# A nanobody against an archaeal lipoate–protein ligase, mutation by mutation

The starting design is a nanobody (VHH) that uses its binding loops, the CDRs, and one face of its framework to sit against a lipoate–protein ligase from Archaea. The target sequence may represent a single domain of the enzyme.

Target: MMDLSKTKQGIHKSRGGLIRSFVTIENGIIKDITISGDFFLFPEEAIFKVSERLKGAPANREKLQKNIEETYRREKIQSPGTSPVDFTESIMKALEG

Starting nanobody: QVQLVESGGGMVQPGGSLRLSCAASGFTLYDYKNSWVRRAPGKGPEWVSTIRADTGDTNYADSVKGRFTISRDNAKNTLYLQMNSLKPEDTALYYCAAKYESSVRSHWGQGTQVTVSS

Structure prediction before any mutation:
Amino acid sequence: MMDLSKTKQGIHKSRGGLIRSFVTIENGIIKDITISGDFFLFPEEAIFKVSERLKGAPANREKLQKNIEETYRREKIQSPGTSPVDFTESIMKALEG
Amino acid sequence: QVQLVESGGGMVQPGGSLRLSCAASGFTLYDYKNSWVRRAPGKGPEWVSTIRADTGDTNYADSVKGRFTISRDNAKNTLYLQMNSLKPEDTALYYCAAKYESSVRSHWGQGTQVTVSS
Repeated sequence: MMDLSKTKQGIHKSRGGLIRSFVTIENGIIKDITISGDFFLFPEEAIFKVSERLKGAPANREKLQKNIEETYRREKIQSPGTSPVDFTESIMKALEG
Repeated sequence: QVQLVESGGGMVQPGGSLRLSCAASGFTLYDYKNSWVRRAPGKGPEWVSTIRADTGDTNYADSVKGRFTISRDNAKNTLYLQMNSLKPEDTALYYCAAKYESSVRSHWGQGTQVTVSS
């Protein structure tokens, strides 16, 4: 269960929509993450696959981006105006706050 | 019942203009971020333009900036795309879409075809 008192928020405006990430980190590892926003993504449920595969990932920009890129390939994600770089930026803003 | 219906597409010569409309029913368009997305033959969806729910701010893809204008008439619950100086590369099926930040689901119309050809 996510402890909201320890959750950090990052906000990034991609061309295709706003991305809001809620991240909990433990020992440099993503413990939990939720992603919301008004970006478009197909298939829509694939956003949950993005979050699922980020759990347990190292909290490092390059590794987070590669993780999301792989999920894009696996799930055949199309997100007009939004890209793995944009999701990575939202998460990094949460980590830096 | 939520619905978006696009209209105003058609065939036009290069340099011409068209105005697309997107009538929303079953929800208040103003409460959502509204966007135009297009799909050229054999290609994936390309984001075109957005108008933000909260600020009313607009944004455009580089390929259409200066030529296209997104707008909204809240009284008519209708989104518009004014397209000027049209080019053959603007040929596509144009969709309107609406999304609320806290929802995974987005609402889409059926699309209206724009063909720019001599």

All structures and binding outcomes here are computed predictions, and none comes from an experiment. Residues are numbered sequentially along each chain, without an antibody numbering scheme.

The interface centers on target Phe40, which is surrounded by binder Lys33, Ser35, Ala97, Lys99, Ser106 and Trp108. Around it, binder Arg52, Asp62, Glu101 and Arg105 form salt bridges with target Asp38, Arg15, Arg20 and Glu44, respectively. The binder's framework residues Val37, Pro45 and Trp47 cover target Pro80.

Each round mutates the best design so far, called the parent, and is judged against it. Mutations carry forward only when the variant ranks better.

## Round 1: Ser106 to Trp

Binder Ser106, in CDR3, lies against target Phe40 and hydrogen-bonds to target Glu44 through both backbone and side chain. With Trp here, the design ranks far worse. The nanobody can no longer be placed reliably, probably because an indole ring does not fit the space that serine occupies.

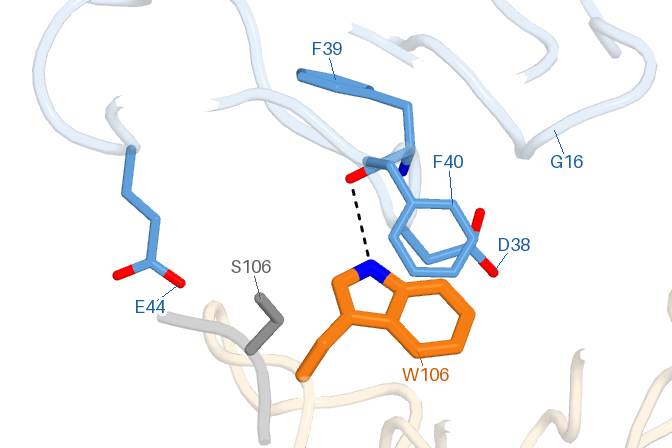
Ser106 to Trp near target Phe40 and Glu44, with the old side chain in gray, the new one in orange and target residues in blue. Here and below, any dashes link polar atoms that lie close in one sampled model; the discussion ignores those that don't recur across predictions.

## Round 2: Lys99 to Arg

Binder Lys99, in CDR3, runs along target Asp38, Phe39 and Phe40 and hydrogen-bonds to the backbone of Gly37. The Arg variant is predicted to bind more weakly. Arginine keeps these contacts and adds a bond to the target's Phe39 backbone, but binder Ser106 loses its side-chain bond to target Glu44. The broader guanidinium group may disturb the fit nearby.

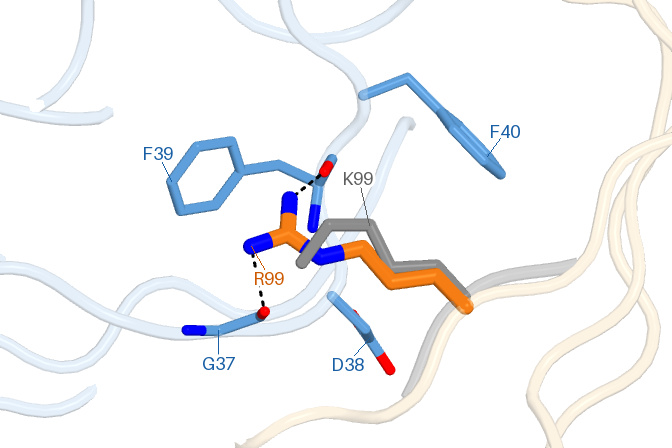
Lys99 to Arg beside target Gly37, Asp38, Phe39 and Phe40.

## Round 3: Arg52 to Tyr and Ser106 to Thr

Tyr replaces binder Arg52, the CDR2 partner of target Asp38, while Thr replaces binder Ser106 beside target Phe40 and Glu44. The ranking is essentially unchanged. Tyr52 rests against target Lys13, and Thr106 preserves the serine's contacts. Binder Lys33 takes up a salt bridge with Asp38, which may offset the one lost, and binder Pro45 reaches target Phe42.

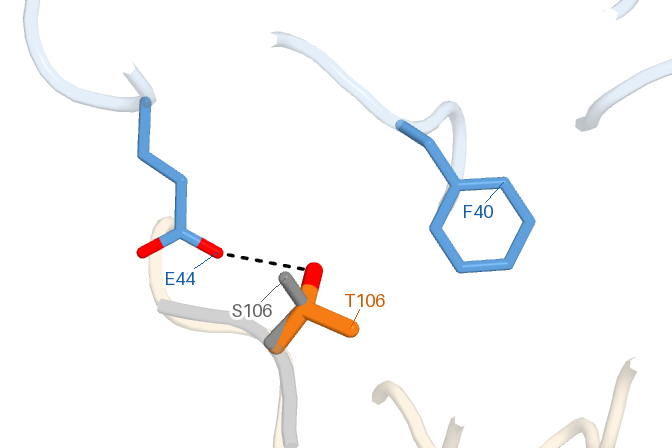
Ser106 to Thr with target Phe40 and Glu44.

## Round 4: Lys33 to Ser and Glu101 to Ser

Binder Lys33, in CDR1, hydrogen-bonds to the backbone of target Gly16 and Asp38 and leans on Asp38 and Phe40. Binder Glu101, in CDR3, pairs with target Arg20 and shares a backbone hydrogen bond with target Gly37. Changing both to Ser is disfavored by the calculation.

Ser33 only grazes the target, Ser101 keeps the backbone bond without the salt bridge, and binder Val104 loses contact with target Glu44. The missing charge pair is a plausible cause, although this round cannot separate the mutations.

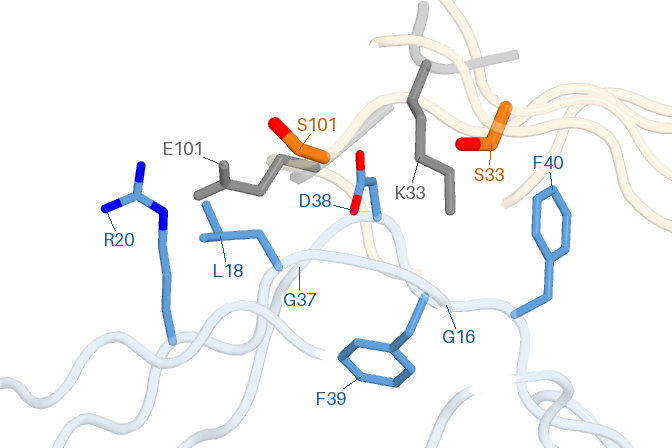
Lys33 to Ser and Glu101 to Ser among target Gly16, Arg20, Gly37, Asp38 and Phe40.

## Round 5: Glu101 to Tyr and Ser106 to His

Binder Glu101, facing target Arg20 and Gly37, becomes Tyr, and binder Ser106, facing target Phe40 and Glu44, becomes His. The pair is predicted to be very harmful, and no dependable binding geometry emerges. Loss of the negative charge, crowding by the histidine ring, or both could be responsible.

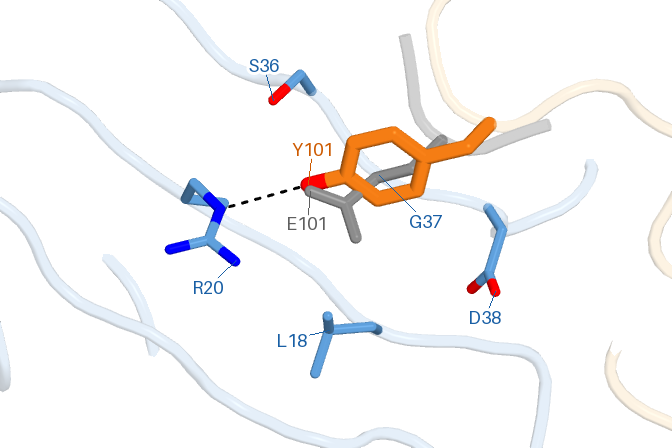
Glu101 to Tyr near target Arg20, Ser36 and Gly37.

## Round 6: Ser102 to Thr

Binder Ser102 belongs to CDR3 but makes no lasting contact with the target. Its mutation to Thr is predicted to be harmless. Threonine also stays clear, so the added methyl group presumably has nothing to act on.

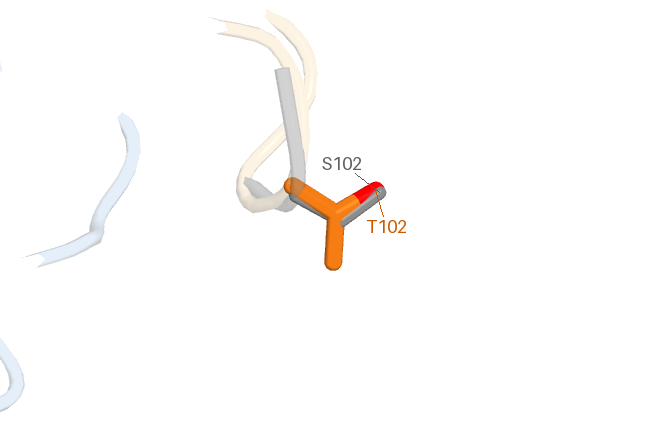
Ser102 to Thr, with no target residue near enough to draw.

## Round 7: Lys33 to Arg and Lys99 to Tyr

Binder Lys33 and Lys99 both touch target Asp38 and Phe40 and hydrogen-bond to the target backbone. With Arg and Tyr in their respective places, the variant ranks far worse. Its position on the target is too uncertain to assign contacts. Since Arg at 99 is already disfavored, a rigid ring may fit there even less well, but Arg33 could also contribute.

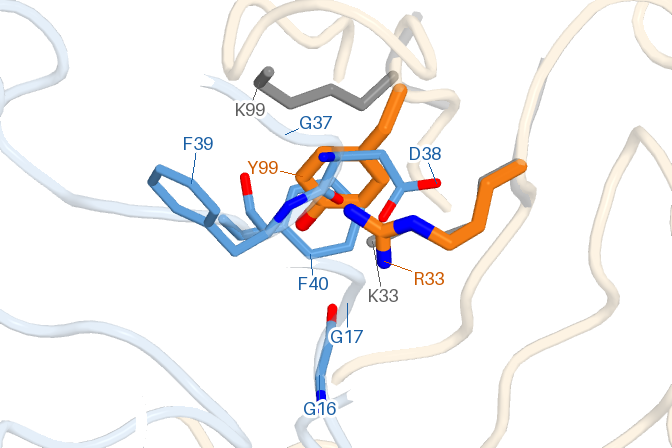
Lys33 to Arg and Lys99 to Tyr, laid onto the parent's pose near target Gly16, Gly37, Asp38 and Phe40.

## Round 8: Arg105 to Trp

Binder Arg105, in CDR3, lies against target Glu44 and forms a salt bridge with it. The Trp variant ranks about level with the parent. Tryptophan still covers Glu44 without pairing with its charge, which suggests that this salt bridge is replaceable.

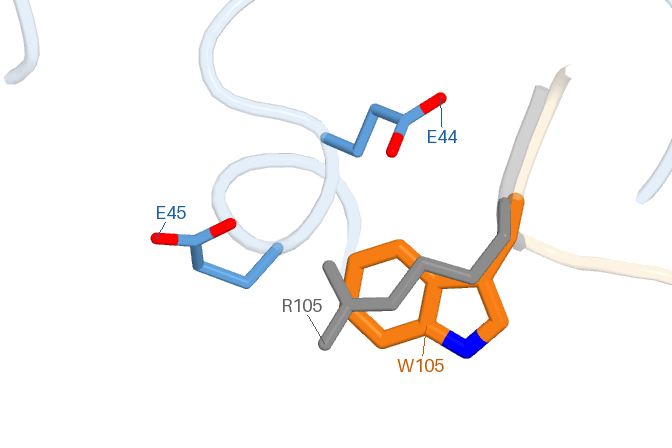
Arg105 to Trp beside target Glu44 and Glu45.

## Round 9: Ser35 to Pro

Binder Ser35, at the end of CDR1, helps enclose target Phe40. The calculation strongly disfavors Pro here and settles on no trustworthy complex. Proline lacks a backbone NH and restricts the chain's shape, so it may distort the strand that supports this contact.

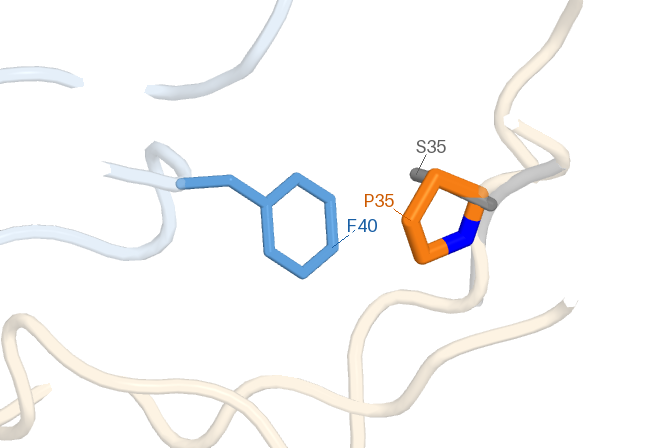
Ser35 to Pro, laid onto the parent's pose next to target Phe40.

## Round 10: Ser35 to Ile

The same binder serine beside target Phe40 now becomes Ile. Predicted binding weakens. Ile35 still touches the ring, and binder Lys33 gains a salt bridge with target Asp38, so the contacts do not explain the decline. A branched side chain may simply be too bulky, even though its hydrophobic character suits phenylalanine.

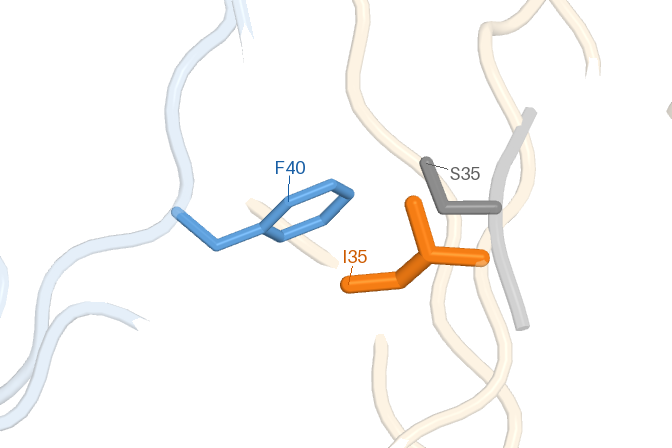
Ser35 to Ile next to target Phe40.

## Round 11: Glu101 to Gln

Changing binder Glu101 to Gln keeps the size of the residue facing target Arg20 and Gly37 while removing its charge. The variant ranks worse. Gln101 merely brushes the target, losing both the salt bridge and the backbone bond, and binder Lys99 shifts its hydrogen bond from target Gly37 to Phe39. The attraction to Arg20 probably helps hold this stretch of CDR3 in place, consistent with rounds 4 and 5.

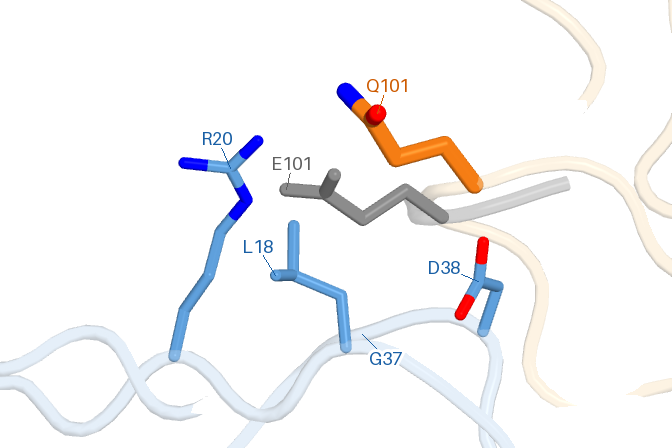
Glu101 to Gln with target Leu18, Arg20, Gly37 and Asp38.

## Round 12: Arg52 to Val

Binder Arg52, which forms a salt bridge with target Asp38, is shortened to Val. The calculation shows no clear preference. Valine makes no persistent target contact, so the arginine appears to bring little net benefit. Exposed charge pairs often barely repay the cost of displacing water.

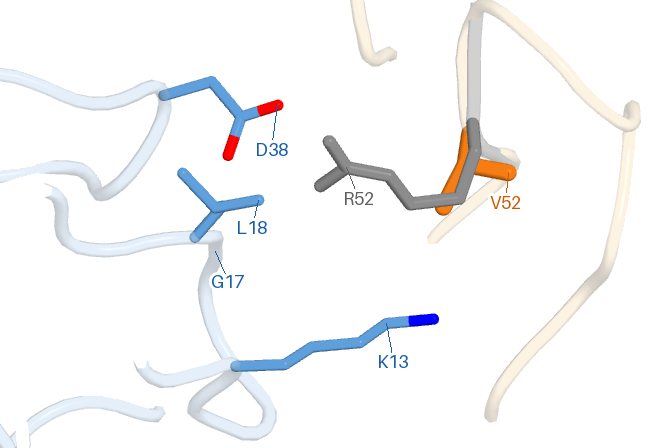
Arg52 to Val near target Lys13, Gly17 and Asp38.

## Round 13: Lys33 to Thr

Thr replaces binder Lys33, which bonds to the backbone of target Gly16 and Asp38 and touches Phe40. This variant is predicted to bind more tightly and becomes the parent. Thr33 sits against Asp38 and hydrogen-bonds to it. A short, branched residue may make this contact with less loss of freedom than a flexible lysine. Serine scarcely reaches Asp38 in round 4, so the methyl group may matter, though Glu101 also changes in that variant.

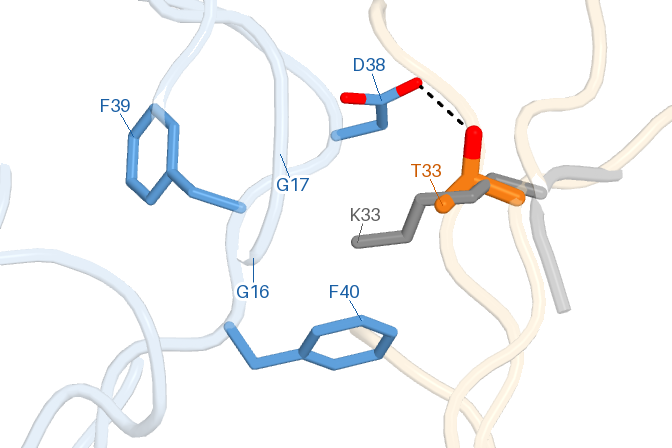
Lys33 to Thr among target Gly16, Asp38 and Phe40.

## Round 14: Thr33 to Leu and Ser106 to Tyr

Binder Thr33, bonded to target Asp38, becomes Leu, and binder Ser106, against target Phe40 and Glu44, becomes Tyr. The result ranks far worse than the new parent and has no well-defined placement. Leucine's side chain cannot hydrogen-bond, and tyrosine probably crowds the site. Their shares are unknown, but every variant with a ring at 106 fares similarly.

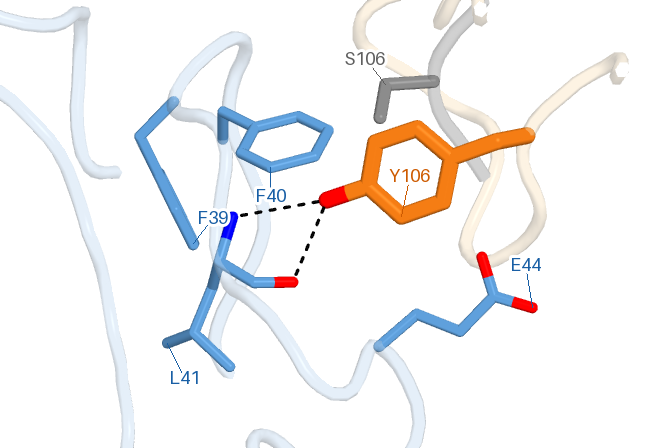
Ser106 to Tyr near target Phe39, Phe40, Leu41 and Glu44.

## Round 15: Gly56 to Asp

Binder Gly56, in CDR2, has no regular partner on the target. Mutation to Asp leaves predicted binding about the same. Aspartate finds no partner either, and its charge is probably too distant to matter.

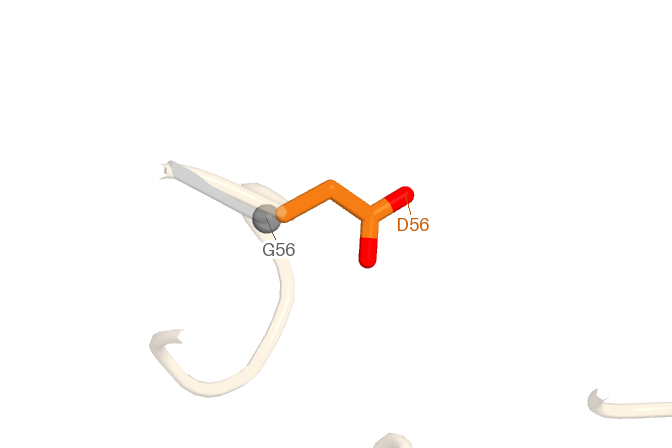
Gly56 to Asp, with no target residue within drawing range.

## Round 16: Tyr100 to Ile

Binder Tyr100 lies between Lys99 and Glu101 in CDR3 and only skims target Gly37 and Asp38. With Ile here, the design ranks far better, and the mutation joins Thr33 in the parent.

Ile100 touches the target just as lightly, so its own contacts do not explain the gain. Elsewhere, binder Thr50 meets target Gly16 and binder Arg105 settles against target Glu44, while binder Glu101 loses its backbone bond to target Gly37. Isoleucine prefers an extended backbone and may help the loop adopt a shape that fits better overall.

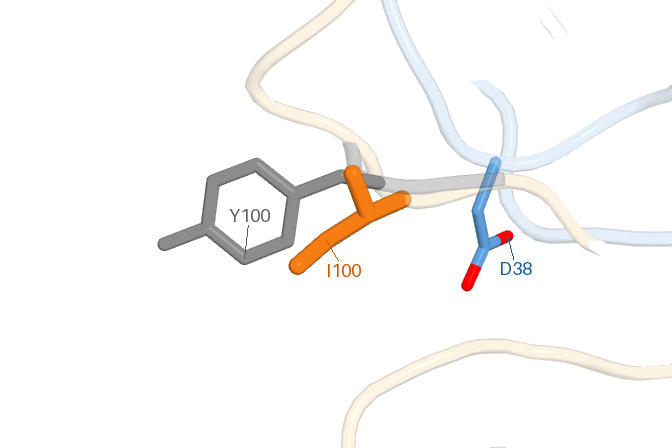
Tyr100 to Ile beside target Asp38.

## Round 17: Arg52 to Phe and Asp54 to Gly

In this parent, binder Arg52 pairs with target Asp38 but also lies near the like charge of target Lys13. Its CDR2 neighbor Asp54 has no sustained target contact. Changing them to Phe and Gly, respectively, is predicted to be helpful, and both mutations are kept.

Phe52 lies across target Lys13, Arg15 and Gly17. Binder Asp57 gains a salt bridge with Lys13, and binder Asn59 hydrogen-bonds to the backbone of Arg15. The neutral ring may relieve repulsion while covering this surface, and glycine may let the loop adjust. Neither mutation can be credited alone, particularly since Val52 and the pair containing Tyr52 bring no gain to the starting design.

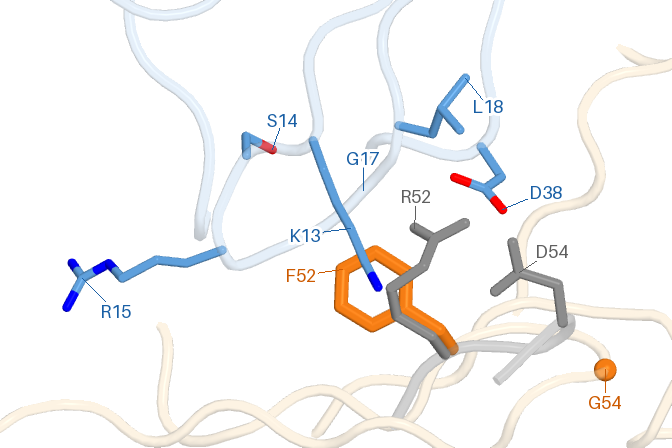
Arg52 to Phe and Asp54 to Gly near target Lys13, Arg15, Gly17 and Asp38.

## The design with Thr33, Phe52, Gly54 and Ile100

The best design of the series carries Lys33 to Thr, Arg52 to Phe, Asp54 to Gly and Tyr100 to Ile. It ranks far better than the start, and its interface is predicted with confidence.

Final nanobody: QVQLVESGGGMVQPGGSLRLSCAASGFTLYDYTNSWVRRAPGKGPEWVSTIFAGTGDTNYADSVKGRFTISRDNAKNTLYLQMNSLKPEDTALYYCAAKIESSVRSHWGQGTQVTVSS

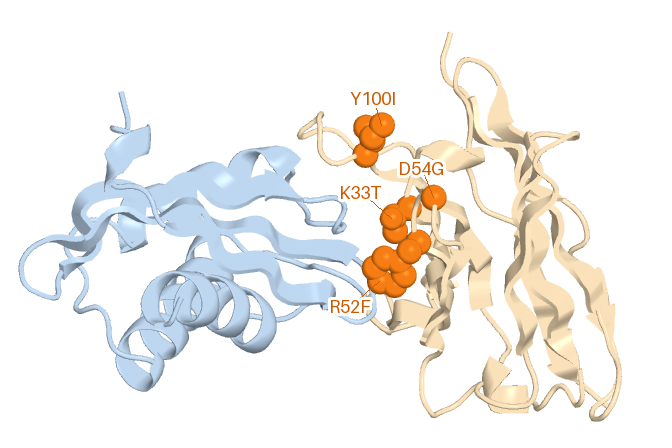
The final complex, with the target in pale blue, the binder in pale orange and side chains that differ from the start as orange spheres.

## What this target wants from a binder

The predictions favor a close fit around target Phe40, supplied by binder Ser35, Ala97, Lys99, Ser106 and Trp108. Positions 35 and 106 do best with small side chains: Ser at 35, and Ser or apparently Thr at 106, where a hydroxyl reaches target Glu44. Lys is preferred to Arg at 99. The framework contacts with target Gln78, Pro80 and Gly81 remain in the final design but are not tested by mutation.

Among the polar contacts, the calculation favors a negative charge at binder 101, opposite target Arg20, and Thr at binder 33, beside target Asp38. The salt bridges of binder Arg52 and Arg105 appear dispensable. Within the binder's loops, Ile is strongly preferred to Tyr at 100 despite little direct contact, and Phe52 with Gly54 is favored near target Lys13 and Arg15.

The predictions argue against rings at binder 106, Pro or Ile at 35, bulkier replacements for Lys99, and loss of the charge at 101.